The binder covers a largely helical surface of the target, a DinB-like domain-containing protein from Planctomycetales, where histidines and aromatic side chains lie among polar and charged ones. All structures and binding effects described here are computed predictions, not measurements.

Target sequence: MSIAAQLLESFQLTEMIVKMYLEDLTDKDLLVRPVEKANHIAWQLGHLITGEHHHFSQLAPGSMPELSANFQEKHAKDKASENDPAAFYLKDEYIKRMNSQRTGTLNLLKSLSDEQLMGPSPDALHYFGKTVGSIFSGEALHWAMHAGQWAIIRRKLGKPPLF

Starting design, an 81-residue minibinder: SIEEEVEEFLEKFQKLLQDPEVAKAYRKNPYQFMKTLEILLEIIIDKKFPNLSPEQKKALKKVLMEQMGKMVYMAYNYDDF

Here is the predicted structure of the unmutated complex.
Amino acid sequence: MSIAAQLLESFQLTEMIVKMYLEDLTDKDLLVRPVEKANHIAWQLGHLITGEHHHFSQLAPGSMPELSANFQEKHAKDKASENDPAAFYLKDEYIKRMNSQRTGTLNLLKSLSDEQLMGPSPDALHYFGKTVGSIFSGEALHWAMHAGQWAIIRRKLGKPPLF
Amino acid sequence: SIEEEVEEFLEKFQKLLQDPEVAKAYRKNPYQFMKTLEILLEIIIDKKFPNLSPEQKKALKKVLMEQMGKMVYMAYNYDDF
């Protein structure tokens, strides 16, 4: 099995978890915080989408679909405390953008050989992964870390456990 | 000392990242932003540490780029929750 094939399986599992947790949530549910000072799902989705865009744009310039500056600014770190529904997008808009960016990520992954994936990542990305392949696994883990918080939000909303 | 000069540089870099116009530049083109930082860092290392060998300058640049990349991520992208 190639390194790319194994990483694709990790993305498939993480995407399944993400989409299962979001499926029965309303747009309003996206503004619920797991605890008072933690981020709500809408901000977390924009943060994850923006982060994926930034990581793979740095790894391979031109590899990622466009992501507007306005979208990125609305999910910047200093917007994490924002609660106004009008400041965020609807669930379907997040799903659309998440799928768009993931297409860029997976197209890039499929274009890389095992030797390229074992090669060193850019020095500025070593905080996220020291090899090219580990940038991809780090992205899947980053999404899974946030999706884990959504289990808590689902409990607050009275929804049944999914796993 | 080299450690003191590096610490002062990183403190100034941390303050620079707090500037909203710097954040906008990063989001517009993250690749070009990081490439520009790397070029500027090479210039600063040459100017502040002229007596280091080329190998020592390369090693210092690598360590500082790793630290600066982490600082950019923490400033603009990182959140535990």
């Amino acid at each position: 099995m190639s390194i790319a094939a194994q990483l694709l399986e990790s993305f498939q599992l993480t995407e399944m978890i993400v989409k299962m947790y979001l499926e029965d949530l309303t747009d309003k549910d996206l503004l619920v915080r797991p605890v008072e000072k933690a981020n709500h799902i809408a901000w977390q989705l924009g943060h994850l989408i923006t982060g994926e865009h930034h990581h793979f744009s740095q790894l391979a310039p031109g590899s990622m679909p466009e992501l507007s500056a306005n979208f990125q600014e609305k999910h910047a770190k200093d917007k994490a405390s924002e609660n106004d529904p009008a400041a965020f997008y609807l669930k379907d808009e997040y799903i659309k953008r998440m799928n768009s960016q993931r297409t860029g990520t997976l197209n890039l992954l499929k274009s890389l050989s095992d030797e390229q994936l074992m090669g060193p990542s850019p020095d500025a990305l070593h905080y996220f992964g020291k090899t090219v392949g580990s940038i991809f696994s780090g992205e899947a883990l980053h999404w899974a870390m946030h999706a884990g918080q959504w289990a808590i939000i689902r409990r607050k909303l009275g929804k049944p456990p999914l796993f | 000392s080299i450690e003191e000069e590096v610490e002062e540089f990183l403190e100034k870099f941390q303050k620079l990242l707090q500037d909203p116009e710097v954040a906008k530049a990063y989001r517009k083109n993250p690749y070009q932003f990081m490439k520009t930082l790397e070029i500027l860092l090479e210039i600063i290392i040459d100017k502040k540490f002229p007596n280091l060998s080329p190998e020592q300058k390369k090693a210092l640049k690598k360590v500082l780029m790793e630290q600066m990349g982490k600082m950019v991520y923490m400033a603009y992208n990182y959140d535990d929750f």

Each mutant is built on and compared with the reference, the best design up to that point. Edits always refer to binder residues.

## Mutant 1: Glu66Met/Tyr73Lys

In the binder's fourth helix, Glu66 hydrogen-bonds to target His126 and lies against the like-charged Asp123, while Tyr73 rests on target Tyr127. Under the Glu66Met/Tyr73Lys variant, interaction with the target is predicted to be strongly disfavoured. No reliable binding arrangement emerges. Losing either the hydrogen bond or the aromatic contact could be responsible.

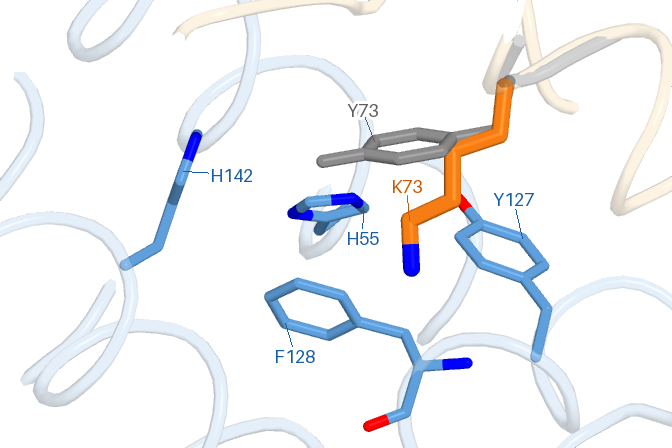
Tyr73Lys is overlaid on the reference pose near target Tyr127 and His142, with the old side chain gray, the new one orange and target residues blue. Each close-up shows one of several predicted models, with close polar atoms joined by dashes; the discussion ignores those that don't recur across predictions.

## Mutant 2: Tyr26Arg/Met74Glu

Tyr26, in the second helix, leans on target His54, and Met74, in the fourth, hydrogen-bonds through its backbone to target Lys77. Through Tyr26Arg/Met74Glu, the binder's predicted affinity falls sharply. The model cannot place this mutant with confidence. Both edits put charge where an uncharged side chain stood, which may disrupt packing.

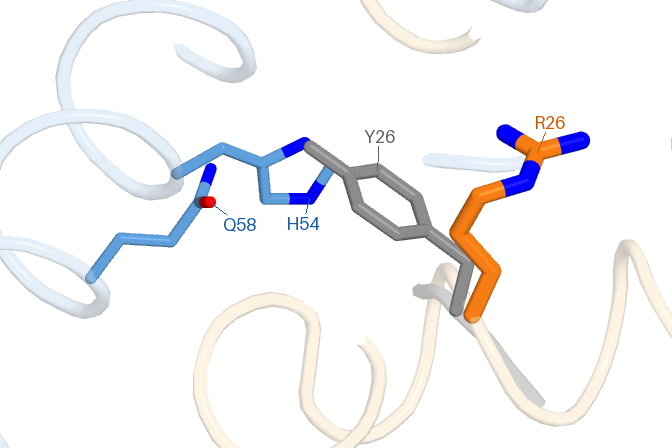
Tyr26Arg is overlaid on the reference pose beside target His54 and Gln58.

## Mutant 3: Lys24Arg/Phe81Lys

Lys24, in the second helix, grazes target Glu73. The terminal Phe81 lies against target Ala38, and its backbone hydrogen-bonds to Asn39. Due to Lys24Arg/Phe81Lys, the modelled interaction is severely undermined. The placement again becomes uncertain. Replacing the ring with a charge is the more drastic edit and the likelier cause, though it is not tested alone.

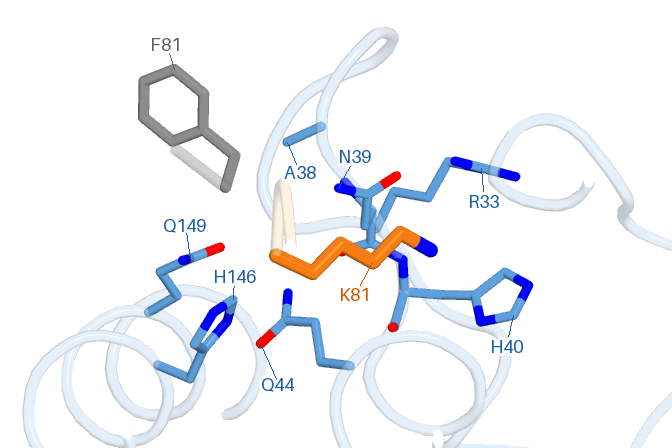
Phe81Lys is overlaid on the reference pose near target Ala38, Asn39 and Gln149.

## Mutant 4: Tyr78Gln/Phe81Gln

Both positions lie in the binder's tail, where Tyr78 brushes target His47 and Lys77, and Phe81 meets target Ala38 and Asn39. Under this variant, binding is expected to be heavily disfavoured. No dependable complex is obtained. Phe81 is replaced in this mutant and the previous one, suggesting that the tail needs a hydrophobic end. The starting design remains the reference.

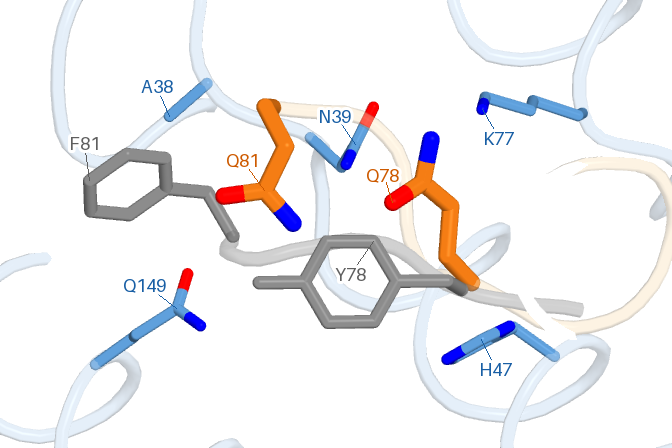
Phe81Gln and Tyr78Gln are overlaid on the reference pose near target Ala38, Asn39, His47 and Lys77.

## Mutant 5: Ala23Gln/Asn77Phe

Ala23, in the second helix, has no lasting target contact. Asn77, at the end of the fourth, hydrogen-bonds to target His54 and, through its backbone, to His47. With Ala23Gln/Asn77Phe, computed affinity rises, and both edits are carried forward.

Phe77 settles against target Thr50, Gly51 and His54, while Gln23 only skims target Ala76. The tail loses the Asp79 bond to target Asn39 and the Phe81 contact with target Ala38. Glycine leaves room on a helix face for a ring to lie flat, so Phe77 is the plausible, though unisolated, source of the gain.

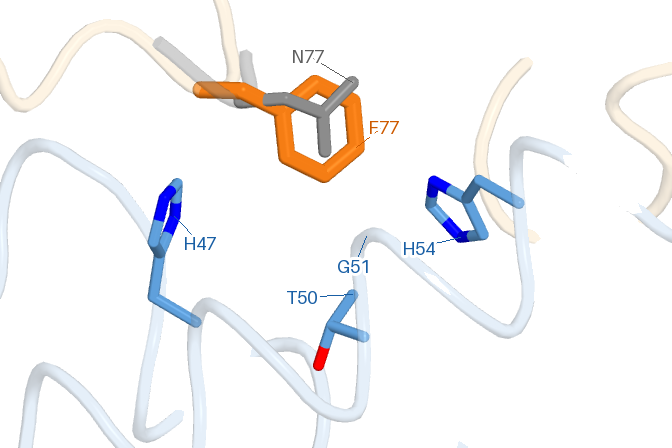
Asn77Phe is shown with target His47, Thr50, Gly51 and His54.

## Mutant 6: Arg27Phe

Arg27, in the second helix, lies against target Glu73. Following Arg27Phe, the predicted interaction is essentially undisturbed, and the reference stays. The ring spreads across target Gln72, Glu73 and Ala76. Binder Gln23 gains a hydrogen bond to target Asp78, and binder Pro30 and Met34 gain contacts with target Gln58, but Pro30 leaves target His54. These gains and losses may cancel.

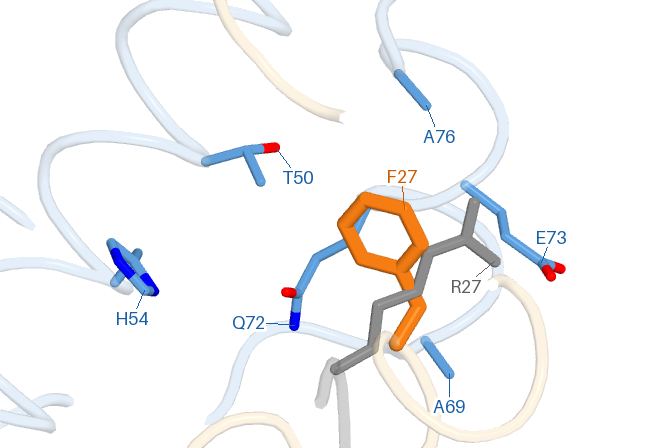
Arg27Phe is shown with target Gln72, Glu73 and Ala76.

## Mutant 7: Gln14Lys/Asp80Val

Gln14, in the first helix, makes no regular contact with the target, and Asp80, in the tail, just reaches target Gln149. Under the Gln14Lys/Asp80Val variant, modelled binding is disfavoured. Lys14 stays out of the interface, Val80 rests on target His47, and binder Pro30 loses target His54. The contacts do not clearly explain the decline.

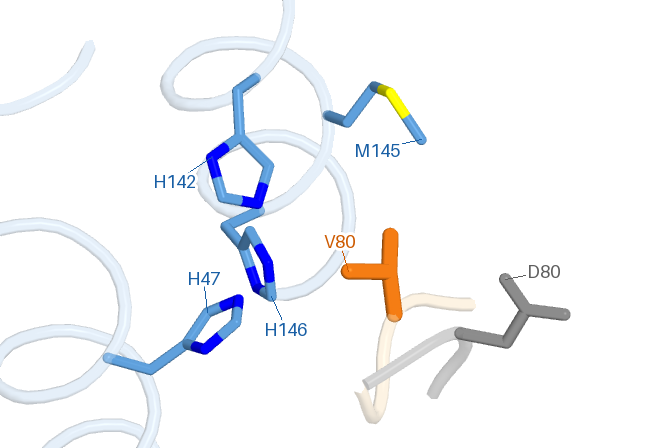
Asp80Val is shown with target His47, His142, Met145 and His146.

## Mutant 8: Tyr26His/Tyr31Phe/Lys62Ser

Tyr26 leans on target His54 and hydrogen-bonds to Gln58. Tyr31, in the third helix, covers target Gln58 and Pro61, and Lys62, in the fourth, forms a salt bridge with target Asp123. Through these edits, expected affinity falls.

Phe31 keeps the tyrosine's contacts, but His26 scarcely reaches target His54, and Ser62 offers target Asp123 only a hydrogen bond. Binder Glu66 loses its hold on target Asp123 and His126. The tail gains hydrogen bonds to target Asn39, apparently too little to compensate.

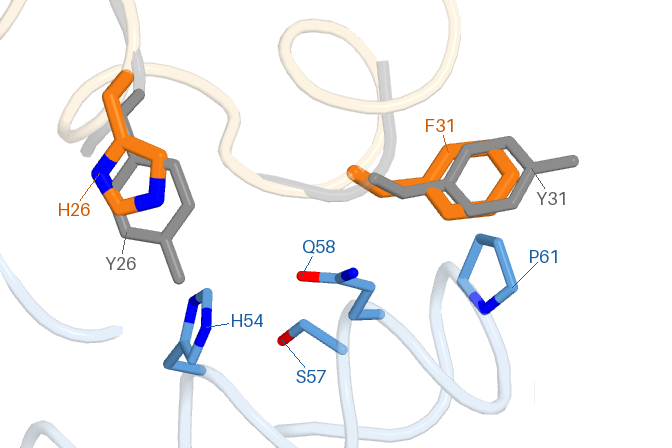
Tyr31Phe and Tyr26His are shown with target His54, Gln58 and Pro61.

## Mutant 9: Arg27Phe/Pro30Ser/Asp80Val

Arg27 meets target Glu73, Pro30 in the third helix rests on target His54 and Gln58, and Asp80 grazes target Gln149. Due to Arg27Phe/Pro30Ser/Asp80Val, the computed interaction is reinforced, and this mutant becomes the reference.

Phe27 contacts target His54, Gln72 and Ala76, and Ser30 retains the proline's contacts while adding a hydrogen bond to His54. Val80 hardly touches target Asn39, and binder Tyr76 gains a backbone-to-backbone bond with target Lys77. Since Arg27Phe is neutral alone and Asp80Val appears in a poorer mutant, the serine may matter most, perhaps in concert with Phe27.

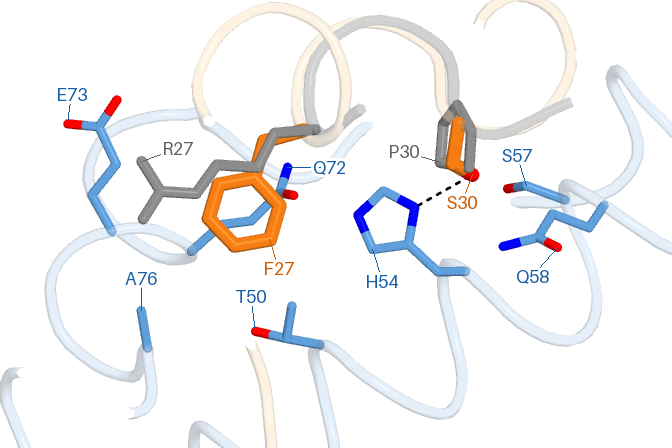
Arg27Phe and Pro30Ser are shown with target His54, Gln58, Gln72 and Ala76.

## Mutant 10: Glu66Ser/Asp79His

Glu66 contacts target Asp123 and hydrogen-bonds to His126. Asp79, in the tail, lies against target Trp43 and His47 and hydrogen-bonds to His146. Under this variant, interaction is predicted to be disfavoured. His79 shifts to target Asn39, Trp43 and Ala80, and binder Tyr73 gains a bond to target His142. Ser66 seems too short to engage its neighbours. Each edit gives up a hydrogen bond from a carboxylate to a histidine, and either loss could count.

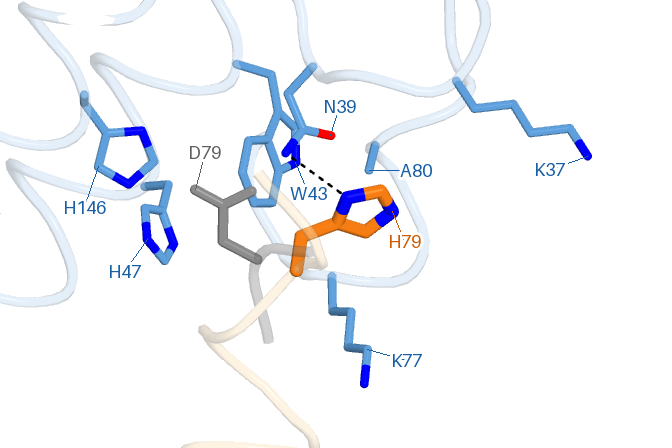
Asp79His is shown with target Asn39, Trp43, His47, Ala80 and His146.

## Mutant 11: Glu66Tyr

This edit replaces only Glu66, the partner of target His126 and close neighbour of Asp123. Through Glu66Tyr, modelled affinity falls steeply. The tyrosine lies against target His126 and Tyr127 but does not hydrogen-bond to them. The glutamate's bond thus appears worth more than aromatic packing and relief from the nearby negative charge combined.

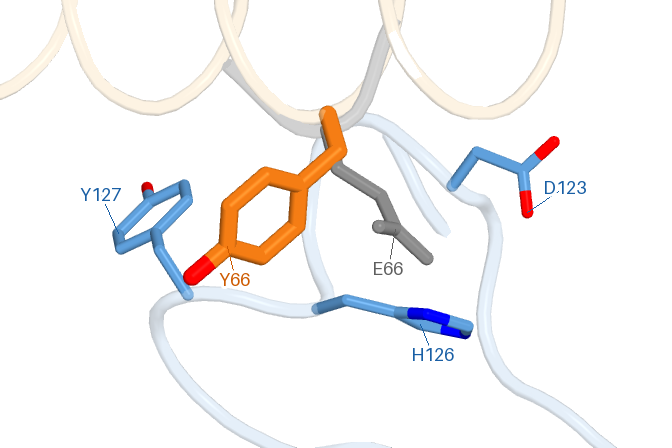
Glu66Tyr is shown with target Asp123, His126 and Tyr127.

## Mutant 12: Glu66Asp/Phe77Leu

Glu66 bonds to target His126, while Phe77 rests on target Thr50 and hydrogen-bonds through its backbone to His47. Due to Glu66Asp/Phe77Leu, the predicted interaction is greatly undermined. Leu77 preserves those contacts and also meets target His54, whereas Asp66 only brushes target Asp123 and His126. The same charge on a shorter side chain probably cannot reach the histidine, although the lost ring at 77 may contribute.

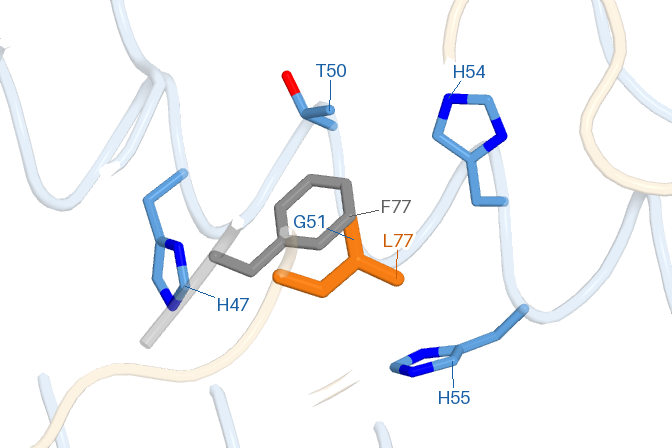
Phe77Leu is shown with target His47, Thr50, Gly51 and His54.

## Mutant 13: Tyr78Gly

Tyr78, just beyond the fourth helix, lies against target Lys77. Under the Tyr78Gly variant, binding is expected to be favoured, and the edit joins the reference. Gly78 makes only slight contact with that lysine and no new contact appears, so the contacts do not account for the gain. Glycine may let the backbone turn more easily as it leaves the helix.

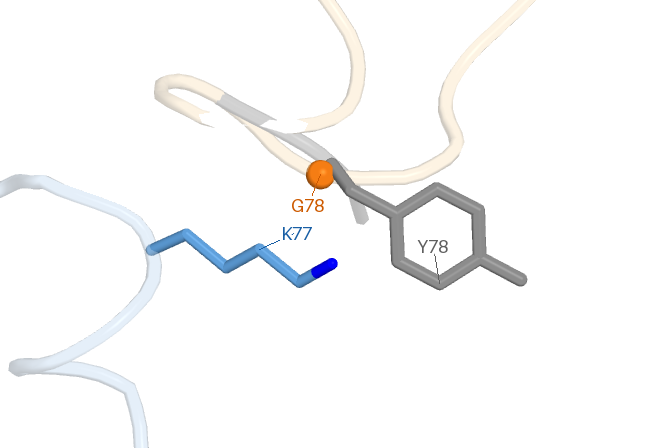
Tyr78Gly is shown with target Lys77.

## Mutant 14: Asp19Leu/Tyr26Phe

Asp19, in a binder loop, has no consistent target contact. Tyr26 leans on target His54 and hydrogen-bonds to Gln58. With Asp19Leu/Tyr26Phe, computed affinity rises, and both edits are kept.

Leu19 remains outside the interface, and Phe26 still rests on target His54. Binder Ser30 trades its packing against target Gln58 for hydrogen bonds, and binder Phe27 reaches target Thr50. Removing the hydroxyl may free Gln58 to pair with the serine, though an effect of Leu19 cannot be excluded.

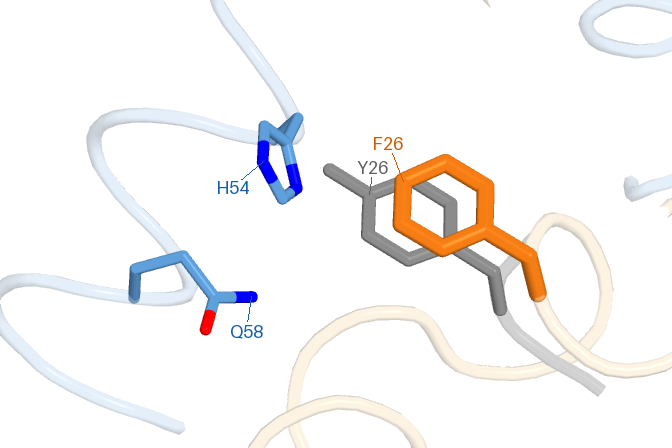
Tyr26Phe is shown with target His54 and Gln58.

## Mutant 15: Phe27Met/Tyr31Trp/Glu66Asp

Phe27 spans target Thr50, Gln72, Glu73 and Ala76, Tyr31 covers target Gln58 and Pro61, and Glu66 bonds to target His126. Due to these edits, the modelled interaction is badly undermined.

Trp31 retains the tyrosine's contacts, but Met27 holds only target Gln72, and Asp66 again lacks the histidine bond. Binder Ser30 loses its bonds to target Gln58, and binder Phe77 leaves target Gly51. Weakening at both 27 and 66 is a likely explanation.

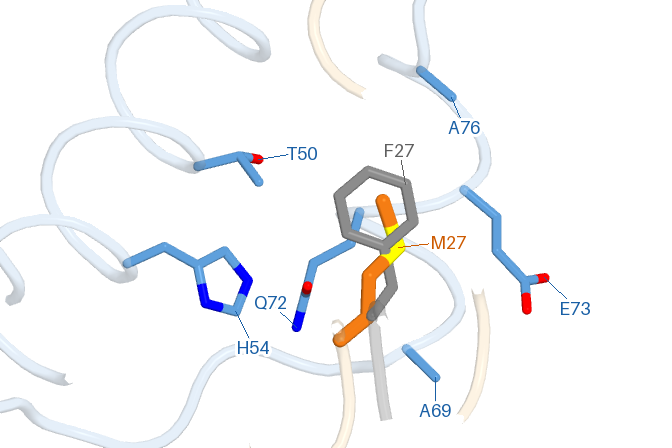
Phe27Met is shown with target Thr50, Gln72, Glu73 and Ala76.

## Mutant 16: Phe27Leu/Gly78Trp

Phe27 lies across target Thr50, Gln72, Glu73 and Ala76, and Gly78 grazes target Lys77. Under the Phe27Leu/Gly78Trp variant, predicted binding is disfavoured.

Leu27 covers just target His54 and Gln72, and Trp78 adds no real contact despite its bulk. Binder Asp79 gains target Trp43, but the hydrogen bonds from Ser30 to target Gln58 and from Tyr76 to target Lys77 disappear. Narrower coverage at 27 or a less flexible turn at 78 could be responsible.

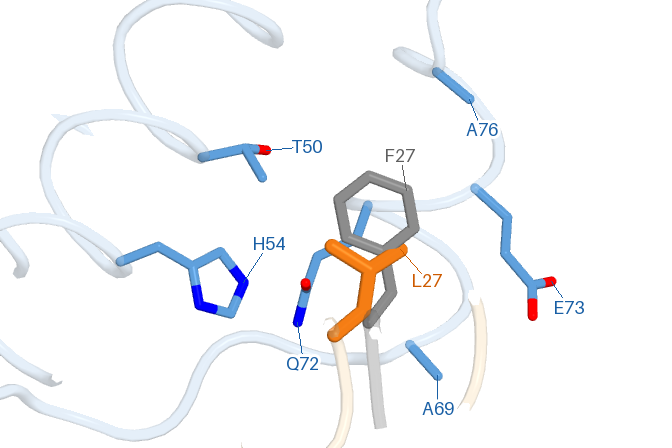
Phe27Leu is shown with target Thr50, His54, Gln72 and Ala76.

## What the predictions favour

The best design is mutant 14, which carries Asp19Leu/Ala23Gln/Tyr26Phe/Arg27Phe/Pro30Ser/Asn77Phe/Tyr78Gly/Asp80Val. It is predicted to bind far better than the starting design, with a confidently modelled interface.

Final sequence: SIEEEVEEFLEKFQKLLQLPEVQKAFFKNSYQFMKTLEILLEIIIDKKFPNLSPEQKKALKKVLMEQMGKMVYMAYFGDVF

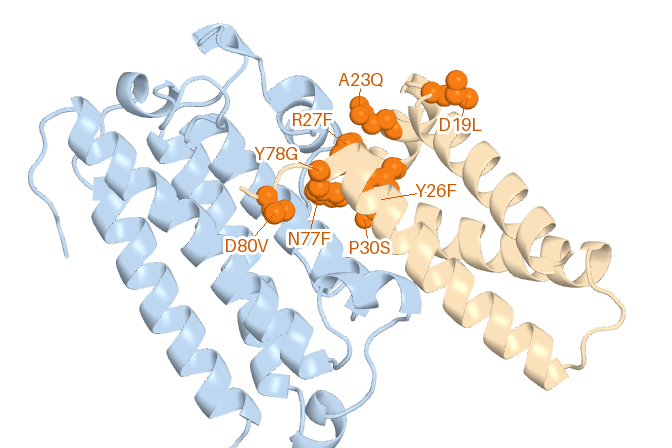
The final complex shows the target in pale blue and the binder in pale orange, with side chains that differ from the start as orange spheres.

The predictions favour flat hydrophobic rings around target Thr50, Gly51 and His54, supplied by binder Phe26, Phe27 and Phe77, with Phe27 extending to target Gln72, Glu73 and Ala76. Beside them, a small polar residue at binder position 30 hydrogen-bonds to target His54 and Gln58, and an aromatic at 31 covers target Gln58 and Pro61. Most of these preferences rest on combined edits.

The clearest requirement is glutamate at binder position 66, long enough to hydrogen-bond to target His126. Every mutant replacing it fares worse. Nearby, binder Lys62 pairs with target Asp123, and Lys70 and Tyr73 rest on target Tyr127. The backbone of binder Met74 and Tyr76 holds target Lys77, and the tail does best with glycine at 78 and phenylalanine at 81, which finishes against target Met145.

The predictions argue against shortening Glu66 or swapping it for a ring. More tentatively, they also argue against aliphatic replacements for Phe27, bulk at 78, charge at 26, 73 or 74, and a polar or charged side chain at 81.